# Reading a nanobody interface with a VOC domain protein

The starting design is a 120-residue nanobody that rests its CDR1 and CDR3 loops mainly against the strands of its target, a VOC domain-containing protein from a Marinimicrobia bacterium. Every structure and binding change described here is computed, not measured.

Target sequence: MKAPFRKSNHAAVLARDLTAARDFYETVMELELLDSSDEQLVFKTGDSFFYVVHDPDRTGTVLEFSVNDLDAAKDRLLNKGCRIIKWEGKGKDCYLQDPFGMIFNLWEENTEK

Starting nanobody: QVQLQESGGGLVQAGGSLRLSCAASGSIFRYSSVGWYRQAPGKQRELLASISSDGSTNYADSVKDRFTISRDNAKNTVYLQINSLKPEDTAVYYCNSVFQRRFYPDITYWGQGTQVTVSS

A model of the two together, with the target as the first chain:
């Protein structure tokens, strides 16, 4: 029996201005900054990792779900009204948008018992 | 950004021991996997040992009876104990750190290396 889609403990926001975002999340929300670069910020919050990802063209939130079989999940989701935003393959960014506007990354993590 | 600094290398007689250290800046190191590698002149860099964030270890067959990897997250440091050294262990030793991050891209950080020279 295959596991359902699983909400991961990774999520991101896309932002144009990482300096301003760092000030907000670190100072106002008091999240613990783990790492920073020109491409992204990584914060720790509880048992979760929260990312701020530089994107010059796009803002918004990207959730993440894990699946046992990335290709099968992709085909199923496309057949049910999702569309691909970005697809770089297993172990990389694989973003979709559902029919309701949620943007999410798929991550393959085989937990078959 | 994570910066890694190796230390503990030097000149040692065959049969001796050294403890190499890989000290890191940045809190993400505690959630990263760390590998120790070596490279002798004219050879490809080879993986010797790795340790995951949860403490699980893996060793190359060529060194598993002589080398021990460990980590101390309080000191943000990973160690490689290298025993029963032979002249063929002469190389530059490197550590790397990999956090399998999401939302682009995996980032691998490397140190600059520490020289180990084993005299006969």
């Amino acid at each position: 029996m295959k596991a359902p889609f699983r909400k991961s403990n990774h999520a991101a926001v896309l932002a144009r201005d990482l300096t301003a975002a760092r000030d907000f999340y670190e100072t106002v929300m008091e999240l613990e900054l783990l790492d920073s670069s020109d491409e992204q910020l990584v914060f720790k919050t509880g048992d979760s990792f929260f990312y701020v990802v530089h994107d010059p063209d796009r803002t918004g939130t990207v959730l993440e779900f894990s699946v046992n079989d990335l290709d099968a999940a992709k085909d199923r989701l496309l057949n049910k009204g999702c569309r691909i935003i970005k697809w770089e393959g297993k172990g990389k960014d694989c973003y979709l948008q559902d029919p309701f506007g949620m943007i999410f990354n798929l991550w393959e993590e085989n937990t078959e018992k | 950004q994570v910066q890694l600094q190796e230390s503990g290398g030097g000149l040692v007689q065959a049969g001796g021991s050294l403890r190499l250290s890989c000290a890191a800046s940045g809190s993400i190191f505690r959630y990263s996997s760390v590998g120790w590698y070596r490279q002798a002149p004219g050879k490809q860099r080879e993986l010797l040992a790795s340790i995951s964030s949860d403490g699980s270890t893996n060793y190359a067959d060529s060194v598993k009876d002589r080398f021990t990897i460990s980590r101390d997250n309080a000191k943000n440091t990973v160690y490689l104990q290298i025993n029963s050294l032979k002249p063929e262990d002469t190389a530059v030793y490197y550590c790397n750190s990999v956090f399998q991050r999401r939302f682009y891209p995996d980032i691998t950080y490397w140190g600059q290396g520490t020289q180990v020279t084993v005299s006969s």

Numbering is sequential along each chain. In CDR1, Ile28 and Tyr31 lie against target Leu34, while Arg30 pairs with target Glu32. In CDR3, Arg101 and Arg102 form salt bridges with target Asp35 and Glu64, respectively, and Phe103 sits among target His10, Ala11, Ala12, Tyr51, Val62, Tyr95 and Asn105.

Each step mutates the best nanobody so far, called the reference, and is compared with it.

## Ile28Val

Problem: What does trimming one carbon from this CDR1 side chain do?

Solution: Ile28Val is expected to leave affinity about the same, so the reference stands. Valine still touches target Leu34 and Asp35 but loses Val42 and the backbone hydrogen bond to Leu34. The binder's Phe99 picks up target Val42, perhaps compensating.

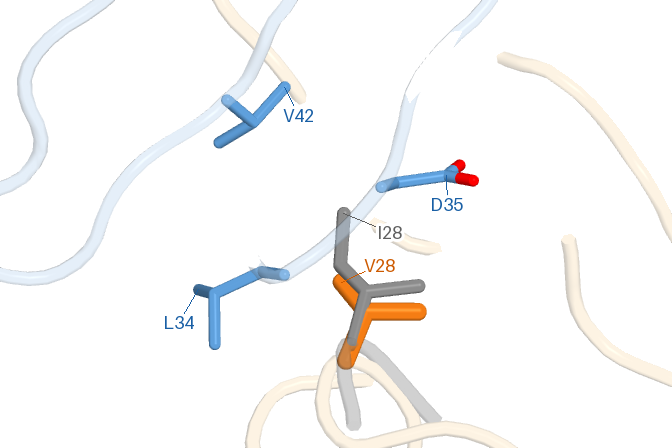
Ile28Val beside target Leu34, Asp35 and Val42, with the old side chain gray, the new one orange and target residues blue. These views use one predicted model apiece and draw its polar contacts as dashes; a bond that most other predictions lack is treated as absent in the text.

## Pro105Asp

Problem: How does an acid fare in place of this CDR3 proline?

Solution: Pro105Asp brings no expected change in affinity and is set aside. Proline has no steady partner, and aspartate only grazes target Lys92. Some CDR1 contacts with target Leu34 and Val42 lapse without apparent cost.

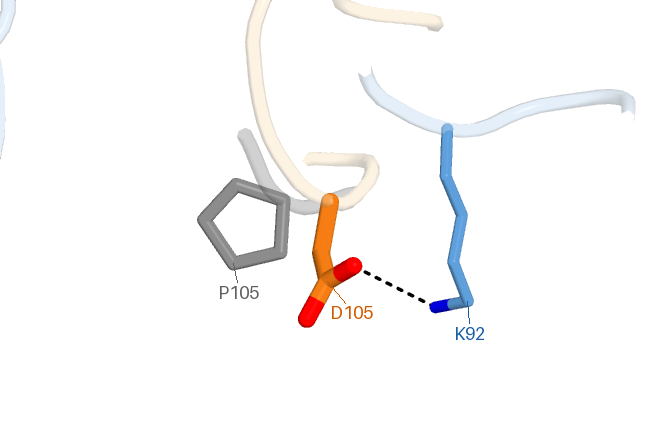
Pro105Asp with target Lys92.

## Phe103Ser

Problem: What follows when a CDR3 aromatic ring gives way to a small hydroxyl group?

Solution: Phe103Ser is expected to reduce affinity and is dropped. Phenylalanine fills the pocket around target Ala12, Tyr51, Val62 and Tyr95, whereas serine merely brushes residues such as Asp93, Asn105 and Trp107. Lost nonpolar burial is the likely cause.

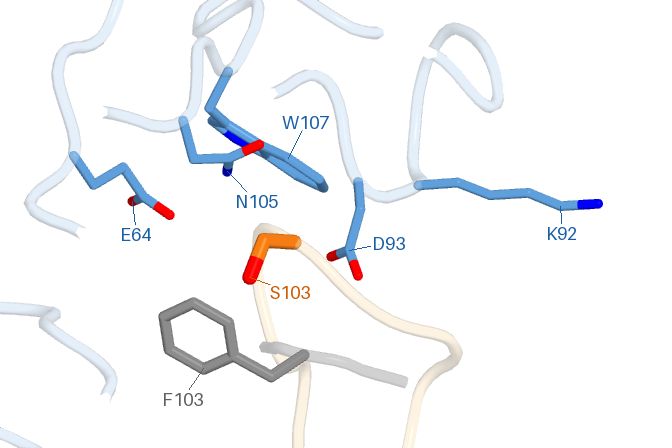
Phe103Ser near target Glu64, Lys92, Asp93, Asn105 and Trp107, with the old binder overlaid on the new pose.

## Phe103Val

Problem: And with a branched, nonpolar side chain there?

Solution: Phe103Val is expected to reduce affinity sharply, and phenylalanine stays. The variant has no reliable placement on the target, so its contacts cannot be read. Hydrophobicity alone seems insufficient without the ring's reach and shape.

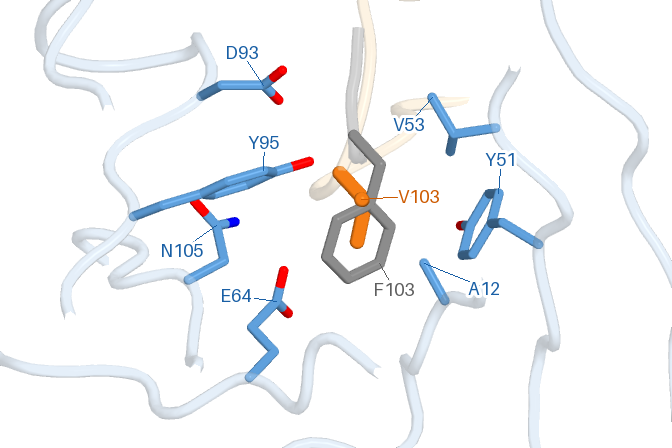
Phe103Val with target Ala12, Tyr51, Val53 and Tyr95.

## Arg101Trp

Problem: What happens when a CDR3 charge becomes a broad ring?

Solution: With Arg101Trp, expected affinity holds level, and the reference is unchanged. Arginine's salt bridge to target Asp35 and hydrogen bond to Gln40 give way to packing against Leu34, Val42 and Phe49, plus a hydrogen bond to Asp35. CDR1 loses contacts on that same patch, so the exchange may cancel out.

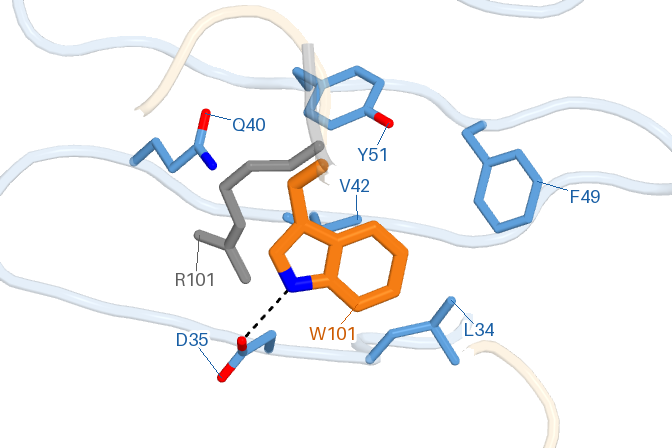
Arg101Trp among target Leu34, Asp35, Gln40, Val42 and Phe49.

## Arg102Asn

Problem: How does a short, neutral amide compare with the next arginine?

Solution: Arg102Asn is expected to reduce affinity and is discarded. Arginine lies along target His10, Tyr51 and Trp107 while pairing with Glu64. No dependable pose emerges for asparagine, which may be too small to cover that surface.

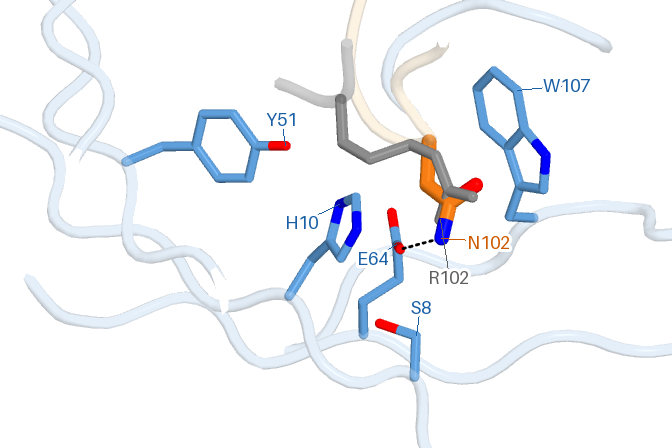
Arg102Asn with target His10, Tyr51, Glu64 and Trp107.

## Tyr31Asn

Problem: What does the same amide do in place of a CDR1 tyrosine?

Solution: Expected affinity falls with Tyr31Asn, so tyrosine remains. Its ring rests against target Leu34, Lys44 and Phe49. Asparagine keeps Phe49 and hydrogen-bonds to Lys44, but gives up Leu34, and the binder's Ile28 loosens too. A polar bond apparently cannot repay the lost packing.

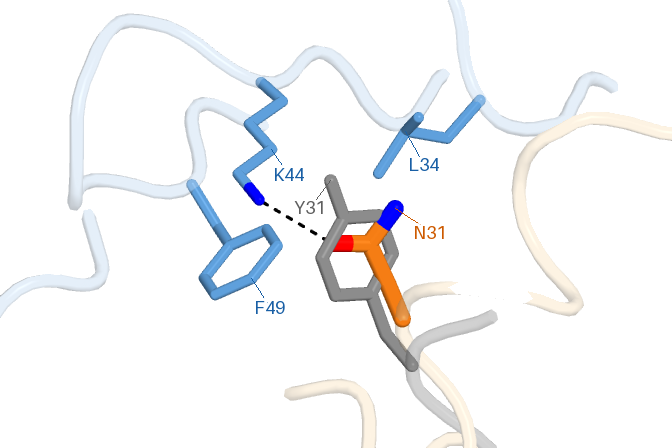
Tyr31Asn beside target Leu34, Lys44 and Phe49.

## Arg102His

Problem: What does an imidazole ring do at position 102?

Solution: Arg102His is expected to enhance affinity and becomes the reference. Histidine stays against target His10 and Trp107, trades the Glu64 salt bridge for a hydrogen bond, and adds hydrogen bonds to Trp107 and, through its backbone, Asn105. A compact ring may combine packing and polar bonding better than either arginine or asparagine.

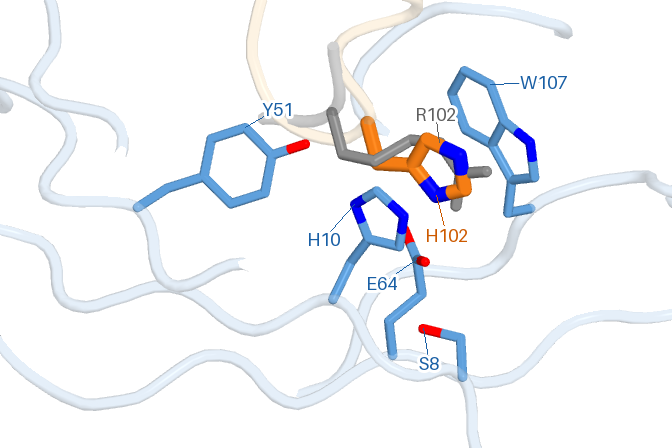
Arg102His with target His10, Tyr51, Glu64 and Trp107.

## Arg101Gly

Problem: What if position 101 has no side chain?

Solution: Arg101Gly is expected to enhance affinity, and it is carried forward. The bonds to target Asp35 and Gln40 vanish, and glycine only skims Tyr51 and Trp107. However, Phe99 now reaches target Val42, Phe103 reaches target Val53, and Pro105's backbone bonds to target Gln40. The freed space or flexibility plausibly lets CDR3 settle closer.

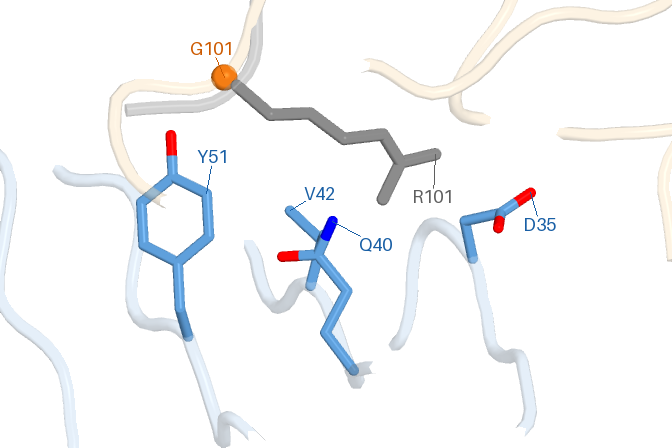
Arg101Gly near target Asp35, Gln40, Val42 and Tyr51.

## Ser33Thr

Problem: Does an added methyl group register at this CDR1 position?

Solution: Ser33Thr is expected to be neutral for affinity and is not kept. Neither residue makes lasting contact with the target.

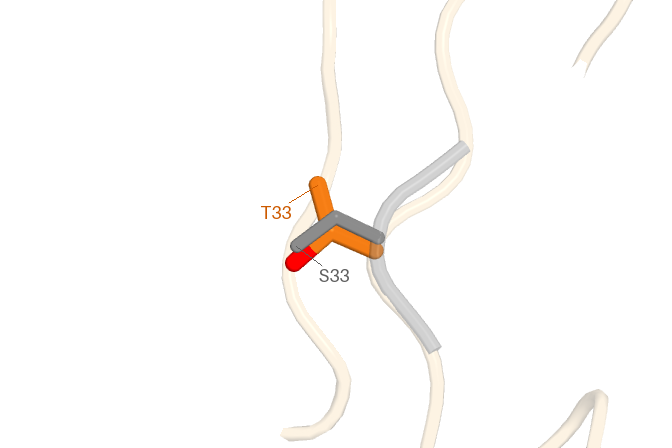
Ser33Thr, with no target residue close enough to draw.

## Gly101Met, Tyr104Phe and Ile107Leu

Problem: How do three nonpolar CDR3 substitutions fare together?

Solution: This combination is expected to reduce affinity, leaving the reference in place. Met101 leans on target Gln40, Val42 and Tyr51. Phe104 leaves target Lys92 and Asp93 for Glu39, Gln40 and Val53, while Leu107 keeps isoleucine's contact with target Asp35. Ile28 and His102 lose backbone hydrogen bonds to the target. Methionine may crowd the loop, but its role is not isolated.

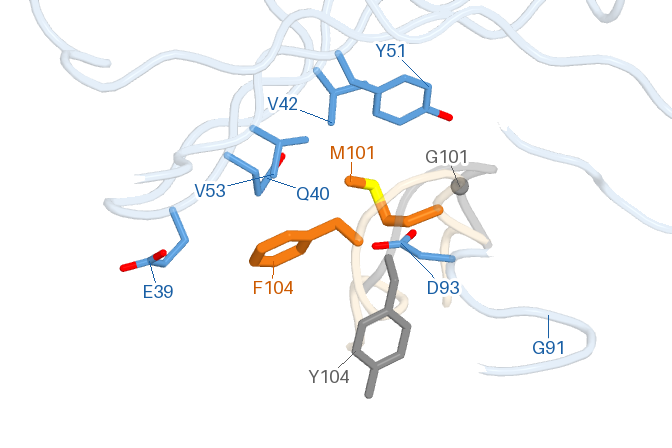
Tyr104Phe and Gly101Met with target Glu39, Gln40, Val42, Tyr51 and Asp93.

## Phe103His, Tyr104Arg and Ile107Leu

Problem: What comes of a polar ring, a positive charge and an isomer swap in CDR3?

Solution: Together they are expected to reduce affinity greatly, and none is retained. His103 hydrogen-bonds to target Tyr95 but loses His10 and Ala11. Arg104 forms salt bridges with target Glu39 and Asp93, yet approaches the like-charged Lys86. Leu107 still touches target Asp35. Burying a polar ring and charge repulsion are both possible causes.

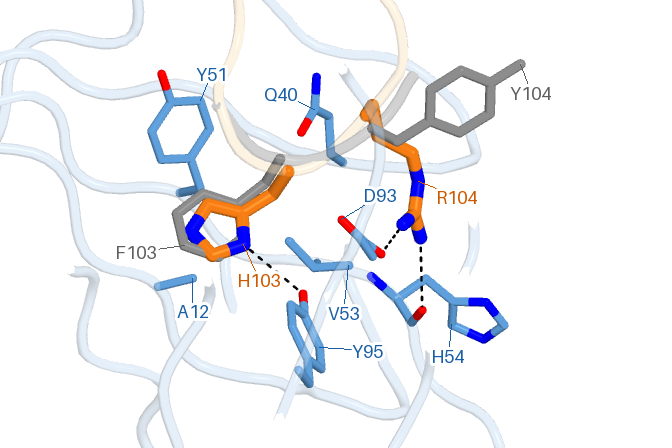
Phe103His and Tyr104Arg with target Ala12, Gln40, Tyr51, Asp93 and Tyr95.

## Ile28Phe, Phe99Ser and Phe103Asn

Problem: What if CDR1 gains a ring while CDR3 gives up two?

Solution: Expected affinity drops steeply, and the set is abandoned. No trustworthy pose remains. In the reference, Ile28 and Phe99 both touch target Val42 and Phe103 fills its pocket. The loss fits the earlier results at 103, though any of these mutations could contribute.

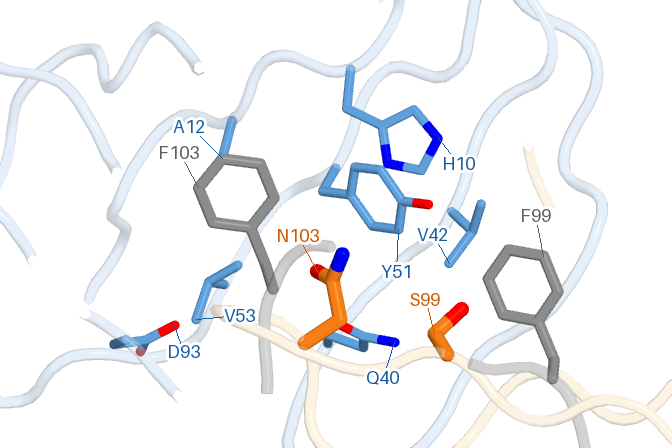
Phe103Asn and Phe99Ser with target His10, Ala12, Val42 and Tyr51.

## Gly101Leu

Problem: How does leucine alone compare with glycine at 101?

Solution: Gly101Leu is expected to reduce affinity by a wide margin, so glycine stays. Leucine meets target Tyr51, but Phe99 loses target Val42 and Phe103 loses target Val53, both gained with glycine. Bulk may unsettle the loop, although tryptophan earlier matches arginine here, and these modest shifts do not fully explain the drop.

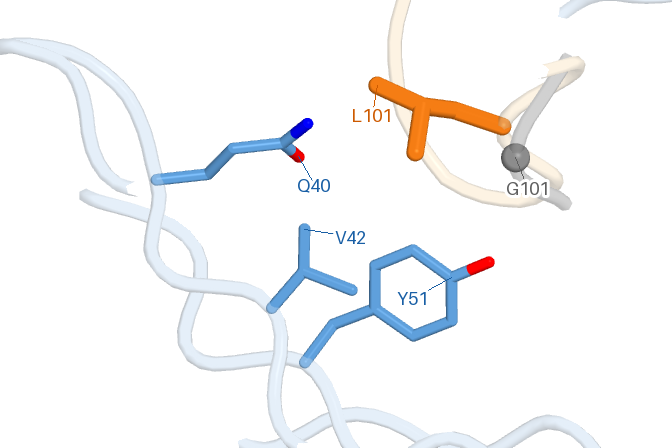
Gly101Leu beside target Gln40, Val42 and Tyr51.

## Asp54Gly, Gly101Ser and Pro105Asp

Problem: What results from a CDR2 glycine combined with two polar CDR3 residues?

Solution: The trio is expected to enhance affinity and becomes the reference. Ser101 hydrogen-bonds to target Gln40, and Asp105 keeps proline's backbone bond to that residue. Tyr104 shifts from target Lys92 toward Glu39 and Gln40, while binder position 54 stays clear of the target. Serine may supply a bond without crowding, but no mutation can take sole credit, and Pro105Asp alone is neutral in the starting design.

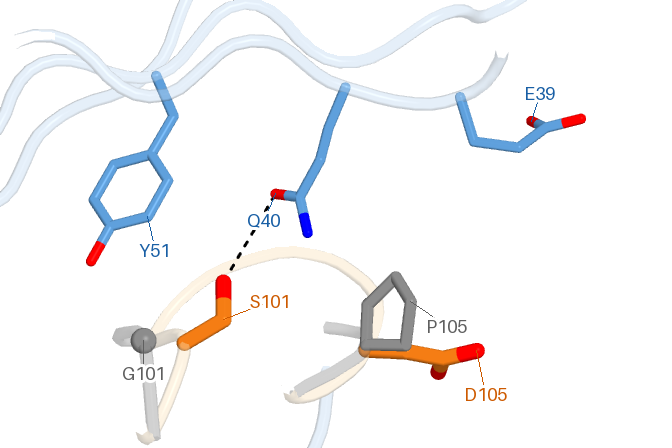
Pro105Asp and Gly101Ser with target Glu39, Gln40 and Tyr51.

## Tyr104Phe

Problem: What does removing this CDR3 hydroxyl do by itself?

Solution: Tyr104Phe leaves expected affinity essentially unchanged, and tyrosine is retained. The ring still lies against target Glu39 and Gln40, although the Val53 contact and the backbone bond to Asp93 disappear. The hydroxyl seems dispensable.

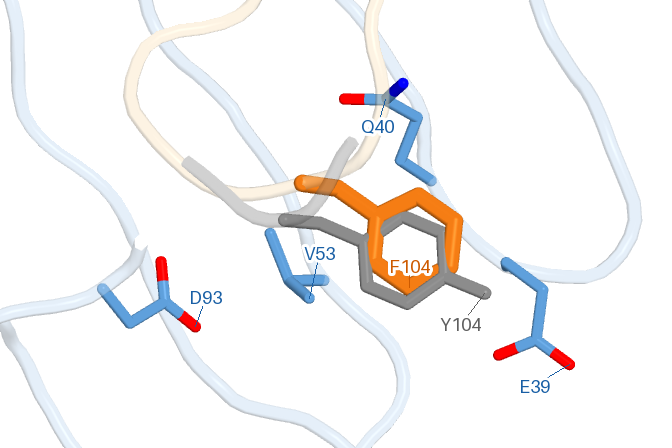
Tyr104Phe with target Glu39, Gln40, Val53 and Asp93.

## Ser101Phe, Phe103Lys and Asp105Thr

Problem: How does CDR3 respond to a ring at 101, a charge at 103 and threonine at 105?

Solution: These mutations are expected to reduce affinity severely, so the reference holds. The variant finds no convincing pose. Positions 101 and 105 previously bond to target Gln40, and Phe103 occupies a largely nonpolar pocket. Lysine probably suits that pocket poorly, but the effects cannot be separated.

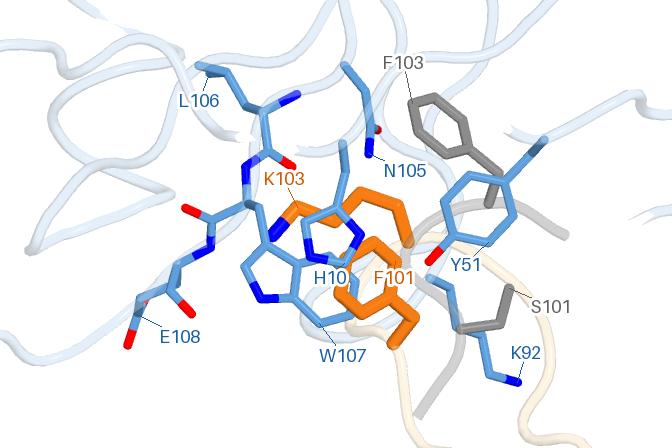
Phe103Lys and Ser101Phe near target His10, Tyr51, Asn105 and Trp107, with the variant overlaid on the earlier design's pose.

## What this target wants

The best design carries Asp54Gly, Arg101Ser, Arg102His and Pro105Asp. Its interface is confidently modelled, and its expected affinity is far above the starting design's.

Final nanobody: QVQLQESGGGLVQAGGSLRLSCAASGSIFRYSSVGWYRQAPGKQRELLASISSGGSTNYADSVKDRFTISRDNAKNTVYLQINSLKPEDTAVYYCNSVFQSHFYDDITYWGQGTQVTVSS

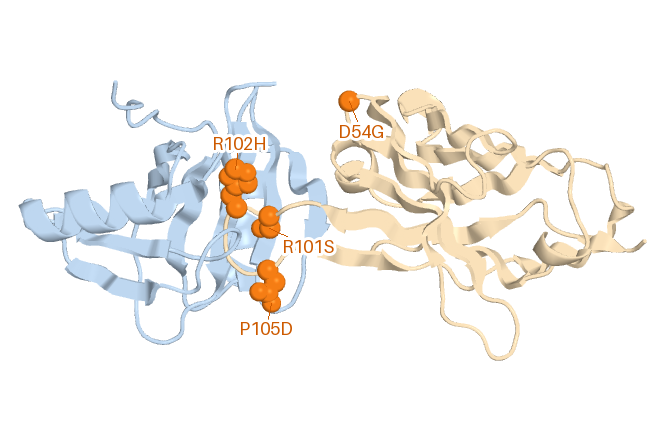
The final complex, with the target pale blue, the binder pale orange and side chains that differ from the start as orange spheres.

The predictions favor a CDR3 anchored by phenylalanine at 103, in the pocket around target Ala12, Tyr51, Val62 and Tyr95. Beside it, they favor histidine at 102, which both packs and hydrogen-bonds at target Glu64 and Trp107. Position 101 does best when small, as glycine or, in the final combination, serine bonded to target Gln40. Either tyrosine or phenylalanine serves at 104. In CDR1, tyrosine at 31 and isoleucine or valine at 28 cover target Leu34.

The predictions disfavor replacing Phe103, putting asparagine at 31 or 102, and putting leucine at 101. They also give little reason to chase salt bridges: both starting CDR3 arginines are replaced with expected gains, which suggests that close fit matters more here than charge pairing.